# Fitting a helical minibinder to Cas2

How can a binder cover oily side chains while also satisfying the polar groups beside them? That is the problem posed by this site on the archaeal CRISPR-associated endoribonuclease Cas2, whose strands present leucine, valine and phenylalanine alongside serine and aspartate.

The target sequence: MRRKYLVSYDITDQKRLGQIYKKMKGYGDALQYSVFICDLSDKEKIIMISELSHILNHSEDSVLIFDLGNSSSKYQDKIMSIGKVKKFEDRGAIII

The 81-residue starting binder: NEEEEELVEIMMSFLLRMYRRNPNTAVAIIKAFERIDDEEVKKAAQELLSAIRKAKKSGSEKEVKKAMRKFVKVLLRVLSQ

Co-folded model of the target and the binder:
């Protein structure tokens, strides 16, 4: 099942910023330089998080990922479910 | 509860940073959340967008921060249901 995600980031280093932007262009569409909408399967989401986590400086950078709900036509009901916050990694400001 | 308040502060910190860096980034994020299609989220989003527009003229972010906190709380409540 595919879900729609809002990904927004604040990267302090210019080199890492470019790397993150390039990766995000492979996953979704830019709404603004640091804001993306992505239609992802569960596998693609896991891979994306792993790749971003590898690039981030976890003490300086921040990424928020919001689950906007099922990917479908513009008439779909979109309910973002974040549930309890759980860290995927011990080192970063990732995940809602 | 304590976990919910911590999440509110994390979201506030992130959104304020994005807003201060470039208000257009914050606007894009806020508009994306209107896609949830929930009337309370839409109302809070519009109030925050209005505050941002007014802050461009006044130069004060006081009302932006107030509306942003309300928006974050509404958003988290809707998402947790």
């Amino acid at each position: 099942m595919r879900r729609k995600y809002l990904v927004s980031y604040d990267i302090t280093d210019q080199k890492r910023l470019g790397q993150i932007y390039k990766k995000m262009k492979g996953y979704g569409d830019a709404l603004q330089y640091s804001v993306f909408i992505c239609d992802l399967s569960d596998k693609e989401k896991i891979i994306m998080i792993s790749e971003l986590s590898h690039i981030l400086n976890h003490s300086e950078d921040s990424v928020l990922i919001f689950d906007l709900g099922n990917s479908s036509s513009k008439y779909q009901d979109k309910i973002m479910s974040i549930g309890k916050v759980k860290k995927f990694e011990d080192r970063g400001a990732i995940i809602i | 509860n304590e976990e919910e308040e911590e999440l509110v502060e994390i979201m506030m910190s992130f959104l304020l940073r994005m807003y201060r860096r470039n208000p257009n980034t914050a606007v894009a994020i806020i508009k994306a959340f209107e896609r949830i299609d929930d009337e309370e989220v839409k109302k809070a989003a519009q109030e925050l967008l209005s505050a941002i527009r007014k802050a461009k003229k006044s130069g004060s972010e006081k009302e932006v921060k107030k509306a942003m906190r309300k928006f974050v709380k509404v958003l988290l409540r809707v998402l947790s249901q």

All structures and outcomes here are computed, not measured, with each change in binding reflecting how a structure prediction model rates the variant's interface.

At the start, the binder's first helix lays M11, F14 and M18 against the target, while R17 and R21 form salt bridges with target D10. Its second helix contributes I29, A32 and F33. Each variant is built on the running best and compared with it. Mutations always refer to the binder, and since they come in groups, their individual effects can only be inferred.

## R21L/A32E/F33L

What happens when R21L/A32E/F33L removes one charge, adds another and replaces a ring?

Prediction: The calculation disfavors this variant, and the starting design stays. No reliable pose emerges. Leucine cannot reproduce R21's salt bridge with target D10, and glutamate puts a charge where A32 met oily target L6. Either could explain the result, leaving the effect of F33L unknown.

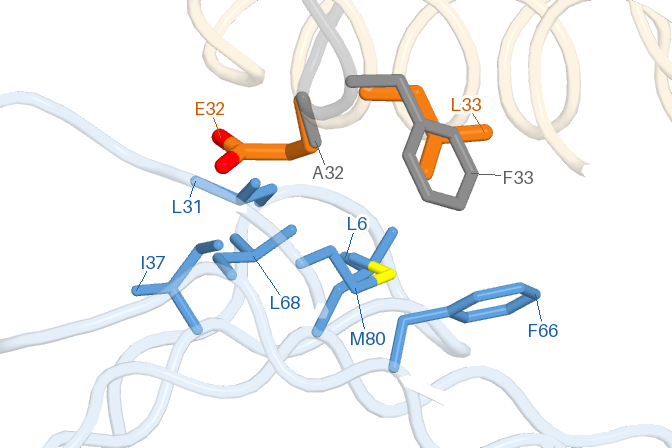
F33L and A32E near target L6, F66 and L68, with old side chains gray, new ones orange and target residues blue. Each close-up shows one of several predicted models, with close polar atoms joined by dashes; the description keeps to bonds found in a majority of the models.

## F14N/A32L

How does F14N/A32L fare, shrinking one side chain and enlarging another?

Prediction: It is disfavored, with no dependable placement on the target. F14 lay against target S8, Y9, S62 and L64, a surface that asparagine may be too small to cover. Leucine at 32 might also crowd target L6.

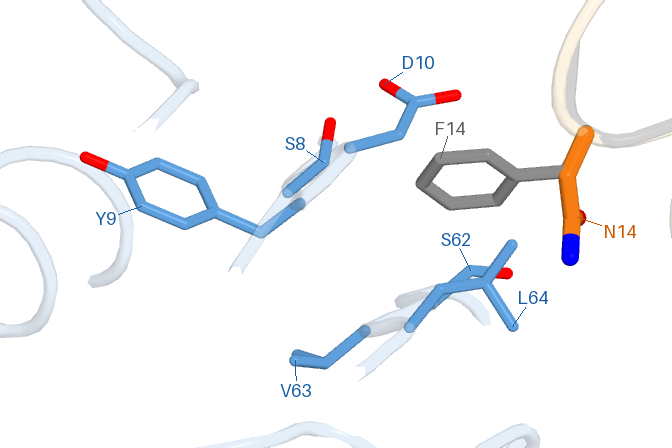
F14N beside target S8, Y9, S62 and L64.

## F14H/L79M

What about a polar ring and a flexible side chain, in F14H/L79M?

Prediction: The calculation favors the pair, which becomes the running best. The binder shifts, and H14 keeps the packing against target S8, Y9 and L64 while adding a hydrogen bond to S8. A ring that can hydrogen-bond plausibly suits this partly polar patch. In the fourth helix, M79 grazes target D67 and K78, among others, where leucine had no stable contact.

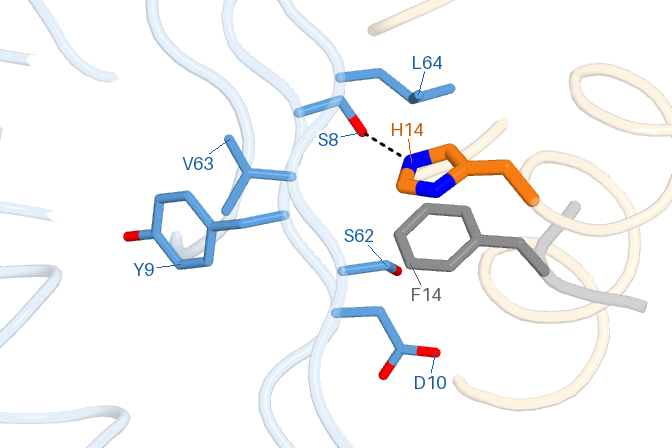
F14H among target S8, Y9, S62 and L64.

## L7M/L76K

What follows when L7M/L76K replaces two leucines?

Prediction: This variant is favored and carried forward. L7 had brushed target Y75, while L76 packed against it and made a backbone hydrogen bond. In the shifted pose neither replacement holds a steady contact, so the contacts do not explain the gain.

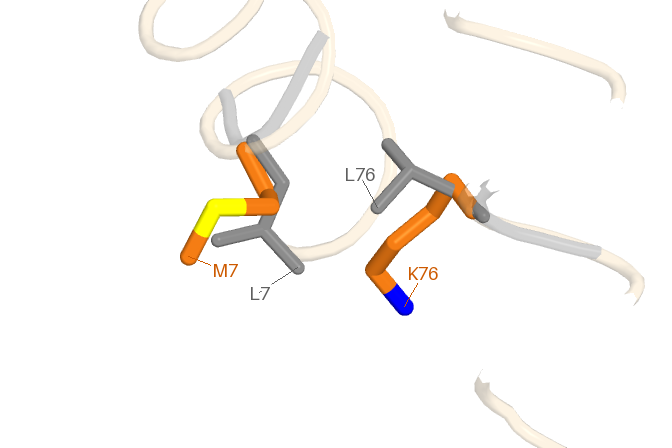
L76K and L7M, with no target residue near enough to draw.

## R21K/V27I

Do two conservative mutations, R21K/V27I, make a difference?

Prediction: They do: the calculation favors them, and both join the running best. K21 retains arginine's salt bridge to target D10, and position 27 stays off the target. Lysine's shorter reach or altered packing within the binder might help, but the contacts show no clear cause.

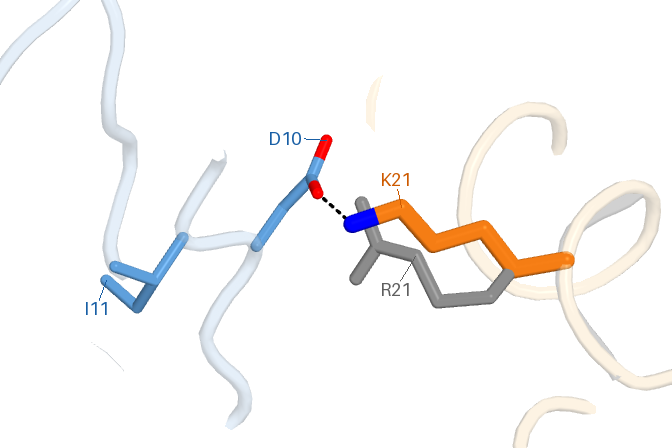
R21K beside target D10 and I11.

## I10M/L75D

How does the binder respond to I10M/L75D?

Prediction: The variant is strongly disfavored. Position 10 loses its packing on target V85, and position 75 goes from skimming target F66 to skimming R91. As the pose moves, binder F33 leaves target L6, and binder M79 leaves target F66 and I79. A charge in place of leucine may unsettle the fourth helix's hydrophobic packing.

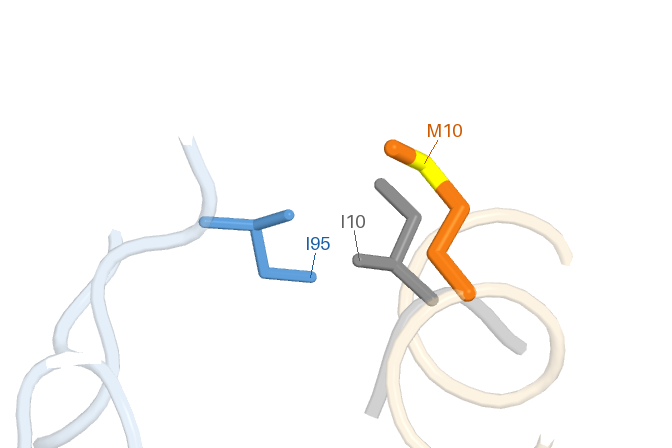
I10M near target I95.

## E6M/H14S/F33I

What does E6M/H14S/F33I do, exchanging an acid and two rings?

Prediction: The calculation strongly disfavors it and finds no convincing pose. E6 only grazed target K87, so the rings are likelier causes. Serine can hydrogen-bond but lacks H14's broad face for target Y9 and L64. Isoleucine, branched near the backbone, may fit poorly where F33 met target L6, F66 and L68.

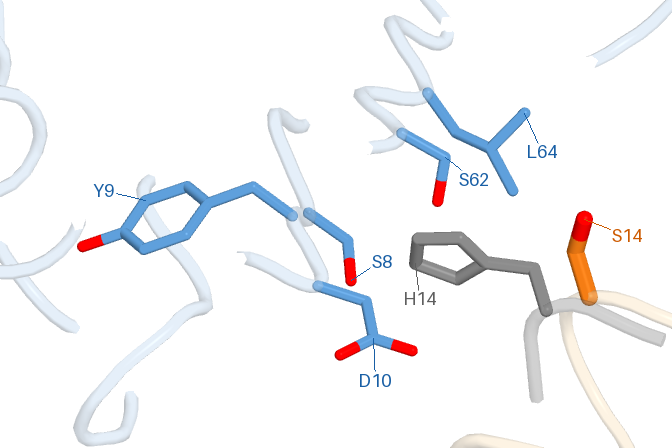
H14S beside target S8, Y9 and L64.

## E6P/M7G

What if E6P/M7G puts proline and glycine early in the first helix?

Prediction: The pair is disfavored. In the running best's model, M7 now rests on target I79. Glycine loses that contact, as does binder M79, and proline gives up E6's slight touch on target K87. Adjacent proline and glycine may also fray the helix.

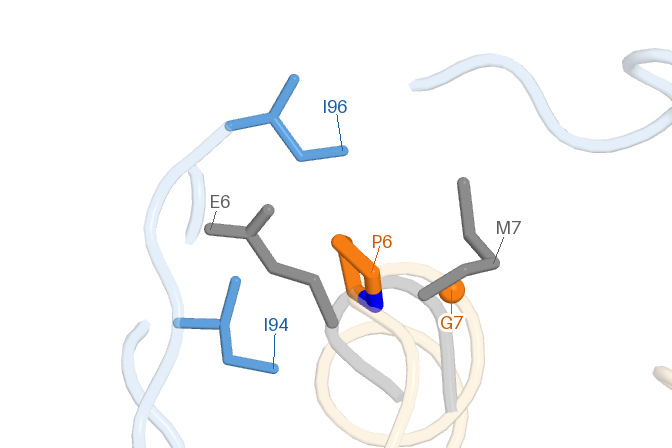
E6P and M7G near target I94 and I96.

## I29K/K76A

Where does I29K/K76A lead, adding one lysine and removing another?

Prediction: It is heavily disfavored, and the binder has no reliable pose. I29 packed on target V35, whereas K76 barely reached target I79. The likelier problem is lysine's charge against a hydrophobic surface that offers it no partner.

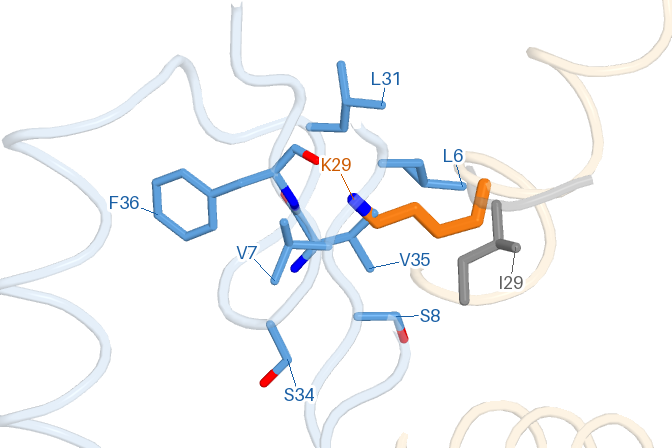
I29K near target L6, L31 and V35.

## I29L/F33H

How do an isomer swap and a ring swap combine in I29L/F33H?

Prediction: The calculation strongly disfavors them, giving no trustworthy pose. Histidine had target S8 as a partner at position 14, but at 33 it would face nonpolar target L6, F66 and L68. Leucine at 29 may also fit target V35 differently.

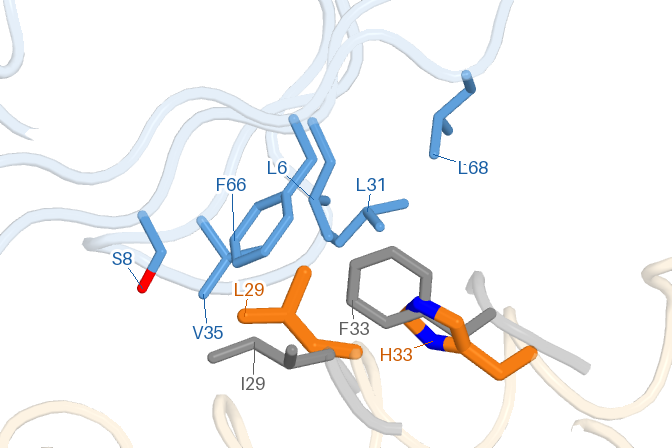
F33H and I29L near target L6, V35, F66 and L68.

## E6W/K21R

What comes of adding tryptophan and restoring arginine with E6W/K21R?

Prediction: This variant is disfavored. W6 gains packing on target I95 and R21 keeps the bridge to target D10, but the pose shifts and binder M7 loses target I79. The new contact may come at the expense of the existing fit.

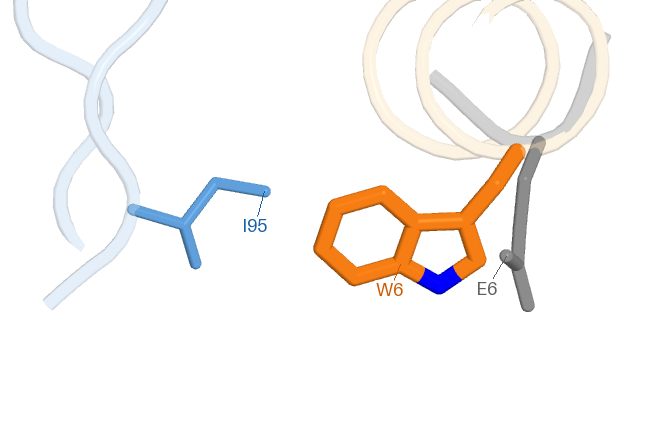
E6W beside target I95.

## S13G/F33L

How does trimming two side chains with S13G/F33L turn out?

Prediction: The calculation favors it, making it the running best. L33 still packs on target L6 and F66, though no longer on L68, and G13 just reaches target K86, which serine did not. Position 33 evidently needs no aromatic ring, which casts suspicion on R21L and A32E in the first variant.

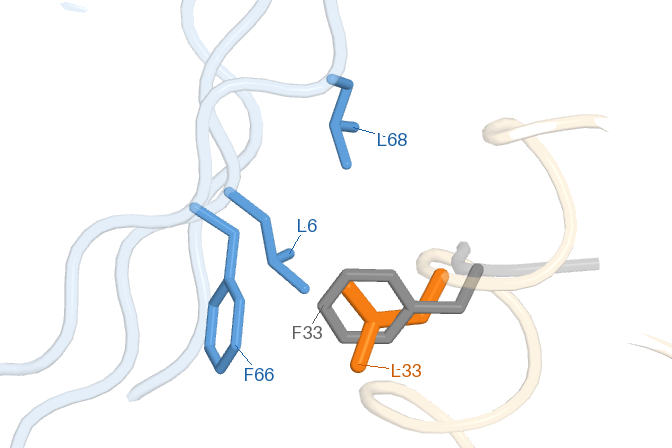
F33L against target L6, F66 and L68.

## L33E/Q81N

What is the effect of two polar replacements, L33E/Q81N?

Prediction: They are strongly disfavored, with no credible pose. Q81 only brushed target K74 and Y75. Glutamate at 33 is the likelier cause, since burying it against target L6 and F66 would strip water from its charge without compensation.

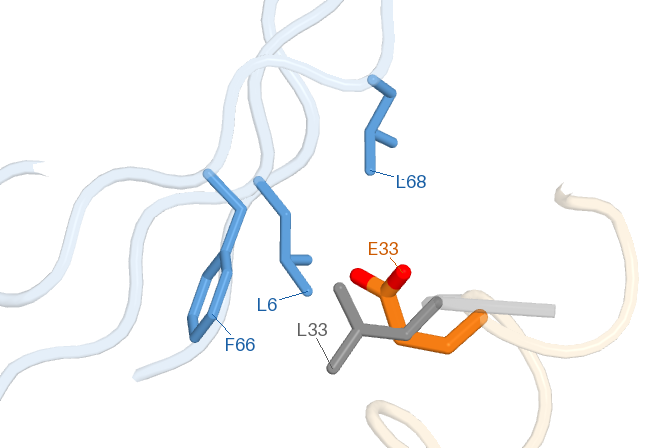
L33E facing target L6, F66 and L68.

## E9R/N24D

Does redistributing charge with E9R/N24D matter?

Prediction: The calculation is about indifferent, and the running best stays. R9 loses glutamate's packing on target K87 and its hydrogen bond to the target F88 backbone. D24 skims target Q32 as asparagine did, and binder H14 gains target V63. The lost contacts appear dispensable or offset.

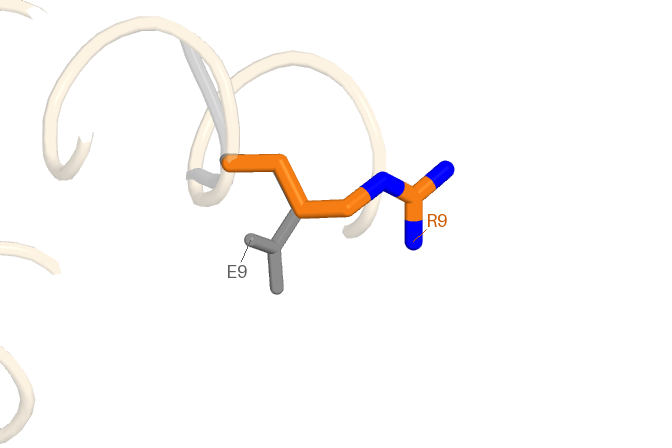
E9R, with no target residue within drawing range.

## M7H/R17K

What happens when M7H/R17K introduces histidine and shortens a basic side chain?

Prediction: The variant is disfavored. H7 loses the packing that M7 had by now made on target S81. K17 keeps the salt bridge to target D10 but drops arginine's hydrogen bond to target S62 and its contact with target K86. Arginine's branched tip may be better at serving two partners.

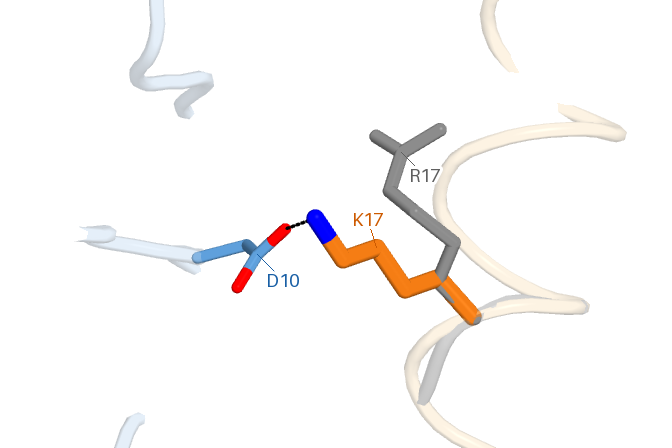
R17K beside target D10.

## M18L/K76I/S80N

How does M18L/K76I/S80N fare, altering both ends of the binder?

Prediction: It is favored, and all three mutations are kept. S80 barely met target D77, whereas N80 packs on it and hydrogen-bonds to the backbone of target K78 and I79, a plausible source of the gain. L18 keeps target D10 but releases Y9, and I76 only grazes target I79. Binder H14 trades packing on target S8 for S62 and V63, while R17 adds packing on target D10.

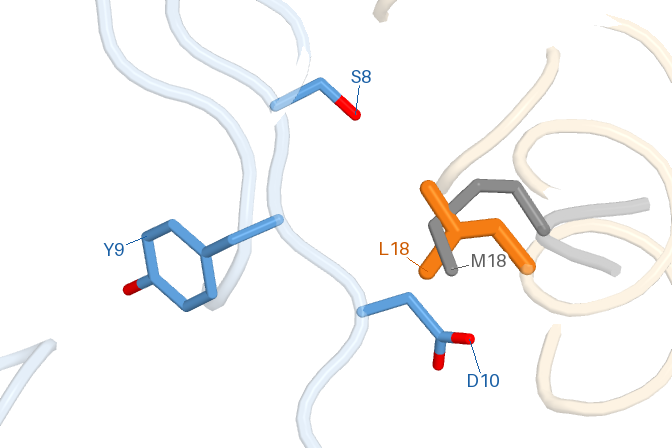
M18L near target S8, Y9 and D10.

## M11I/N80S

What results from pairing isoleucine with a return to serine in M11I/N80S?

Prediction: The calculation disfavors it. Binder I11 keeps target L64 and I79 but misses F66, which methionine reached. S80 packs on target Y75, without asparagine's hydrogen bonds. The shifted binder gains contacts with target Y75 and Q76, but these apparently cannot offset the losses, which include K21's hydrogen bond to the target I11 backbone.

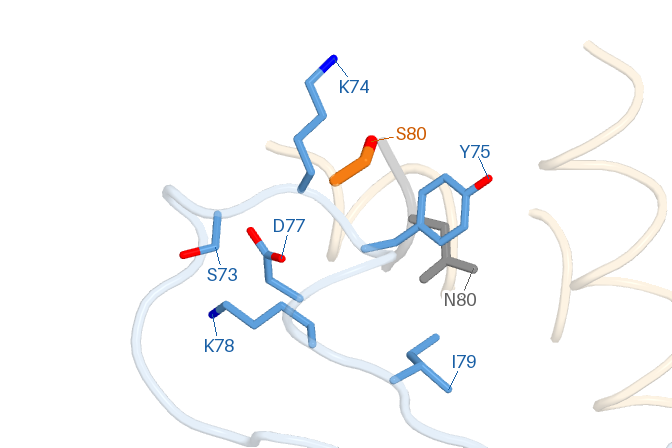
N80S near target Y75, D77, K78 and I79.

## E3Y/L18G

What if E3Y/L18G adds a ring and removes a side chain?

Prediction: This pair is strongly disfavored. Position 3 has no lasting target contact before or after, while G18 loses leucine's packing on target D10. Leucine may help shelter the neighboring salt bridges or support the helix that carries them.

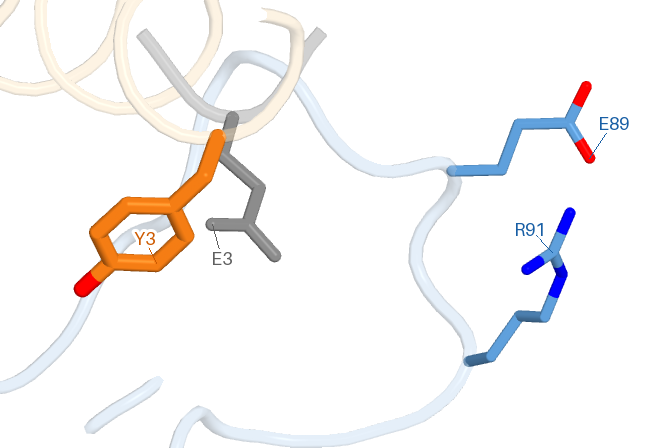
E3Y near target E89 and R91.

## M12A/L75V

How do two smaller hydrophobic residues, M12A/L75V, perform?

Prediction: The variant is disfavored. A12 gains packing on target F88, but V75 loses leucine's light touch on target F66 and I79. Binder M7 picks up target I79 as M11 loses it, and H14 exchanges target S62 and V63 for S8. Smaller side chains may support the helices less well, though these mixed changes give no clear explanation.

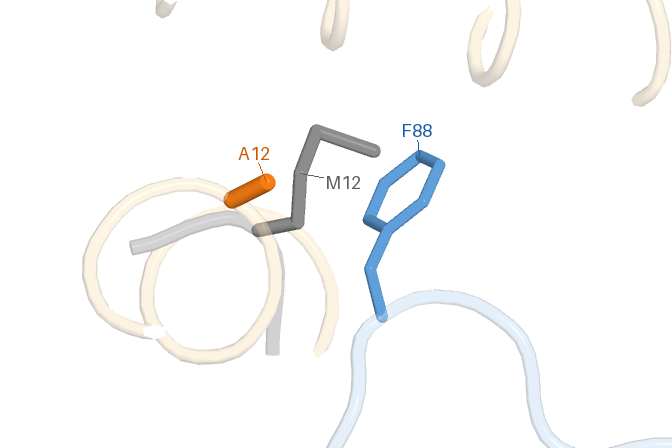
M12A beside target F88.

## What this target wants

The overall best is the variant produced by M18L/K76I/S80N. The calculation favors it greatly over the start and predicts its interface with confidence.

Its sequence: NEEEEEMVEIMMGHLLRLYRKNPNTAIAIIKALERIDDEEVKKAAQELLSAIRKAKKSGSEKEVKKAMRKFVKVLIRVMNQ

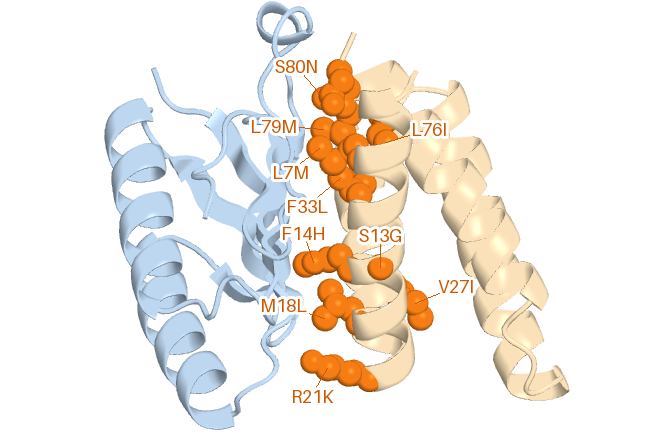
The final complex, with the target pale blue, the binder pale orange and side chains that differ from the start as orange spheres.

The predictions favor hydrophobic side chains over the target's oily strands: binder M11 on target L64, F66 and I79, binder I29 on target V35, binder A32 and L33 on target L6, and binder M79 on target F66 and I79.

At the polar patch, they favor histidine at binder position 14, which both packs and hydrogen-bonds to target S8 and S62. Binder R17 and K21 supply positive charges for target D10, with L18 packed alongside. Binder N80 offers an amide to the backbone of target K78 and I79.

The predictions argue against charges at binder positions 29, 32, 33 and 75, histidine at 33, small polar residues at 14, glycine at 18, and proline with glycine at 6 and 7. Each was tried alongside other mutations, so these preferences remain inferences.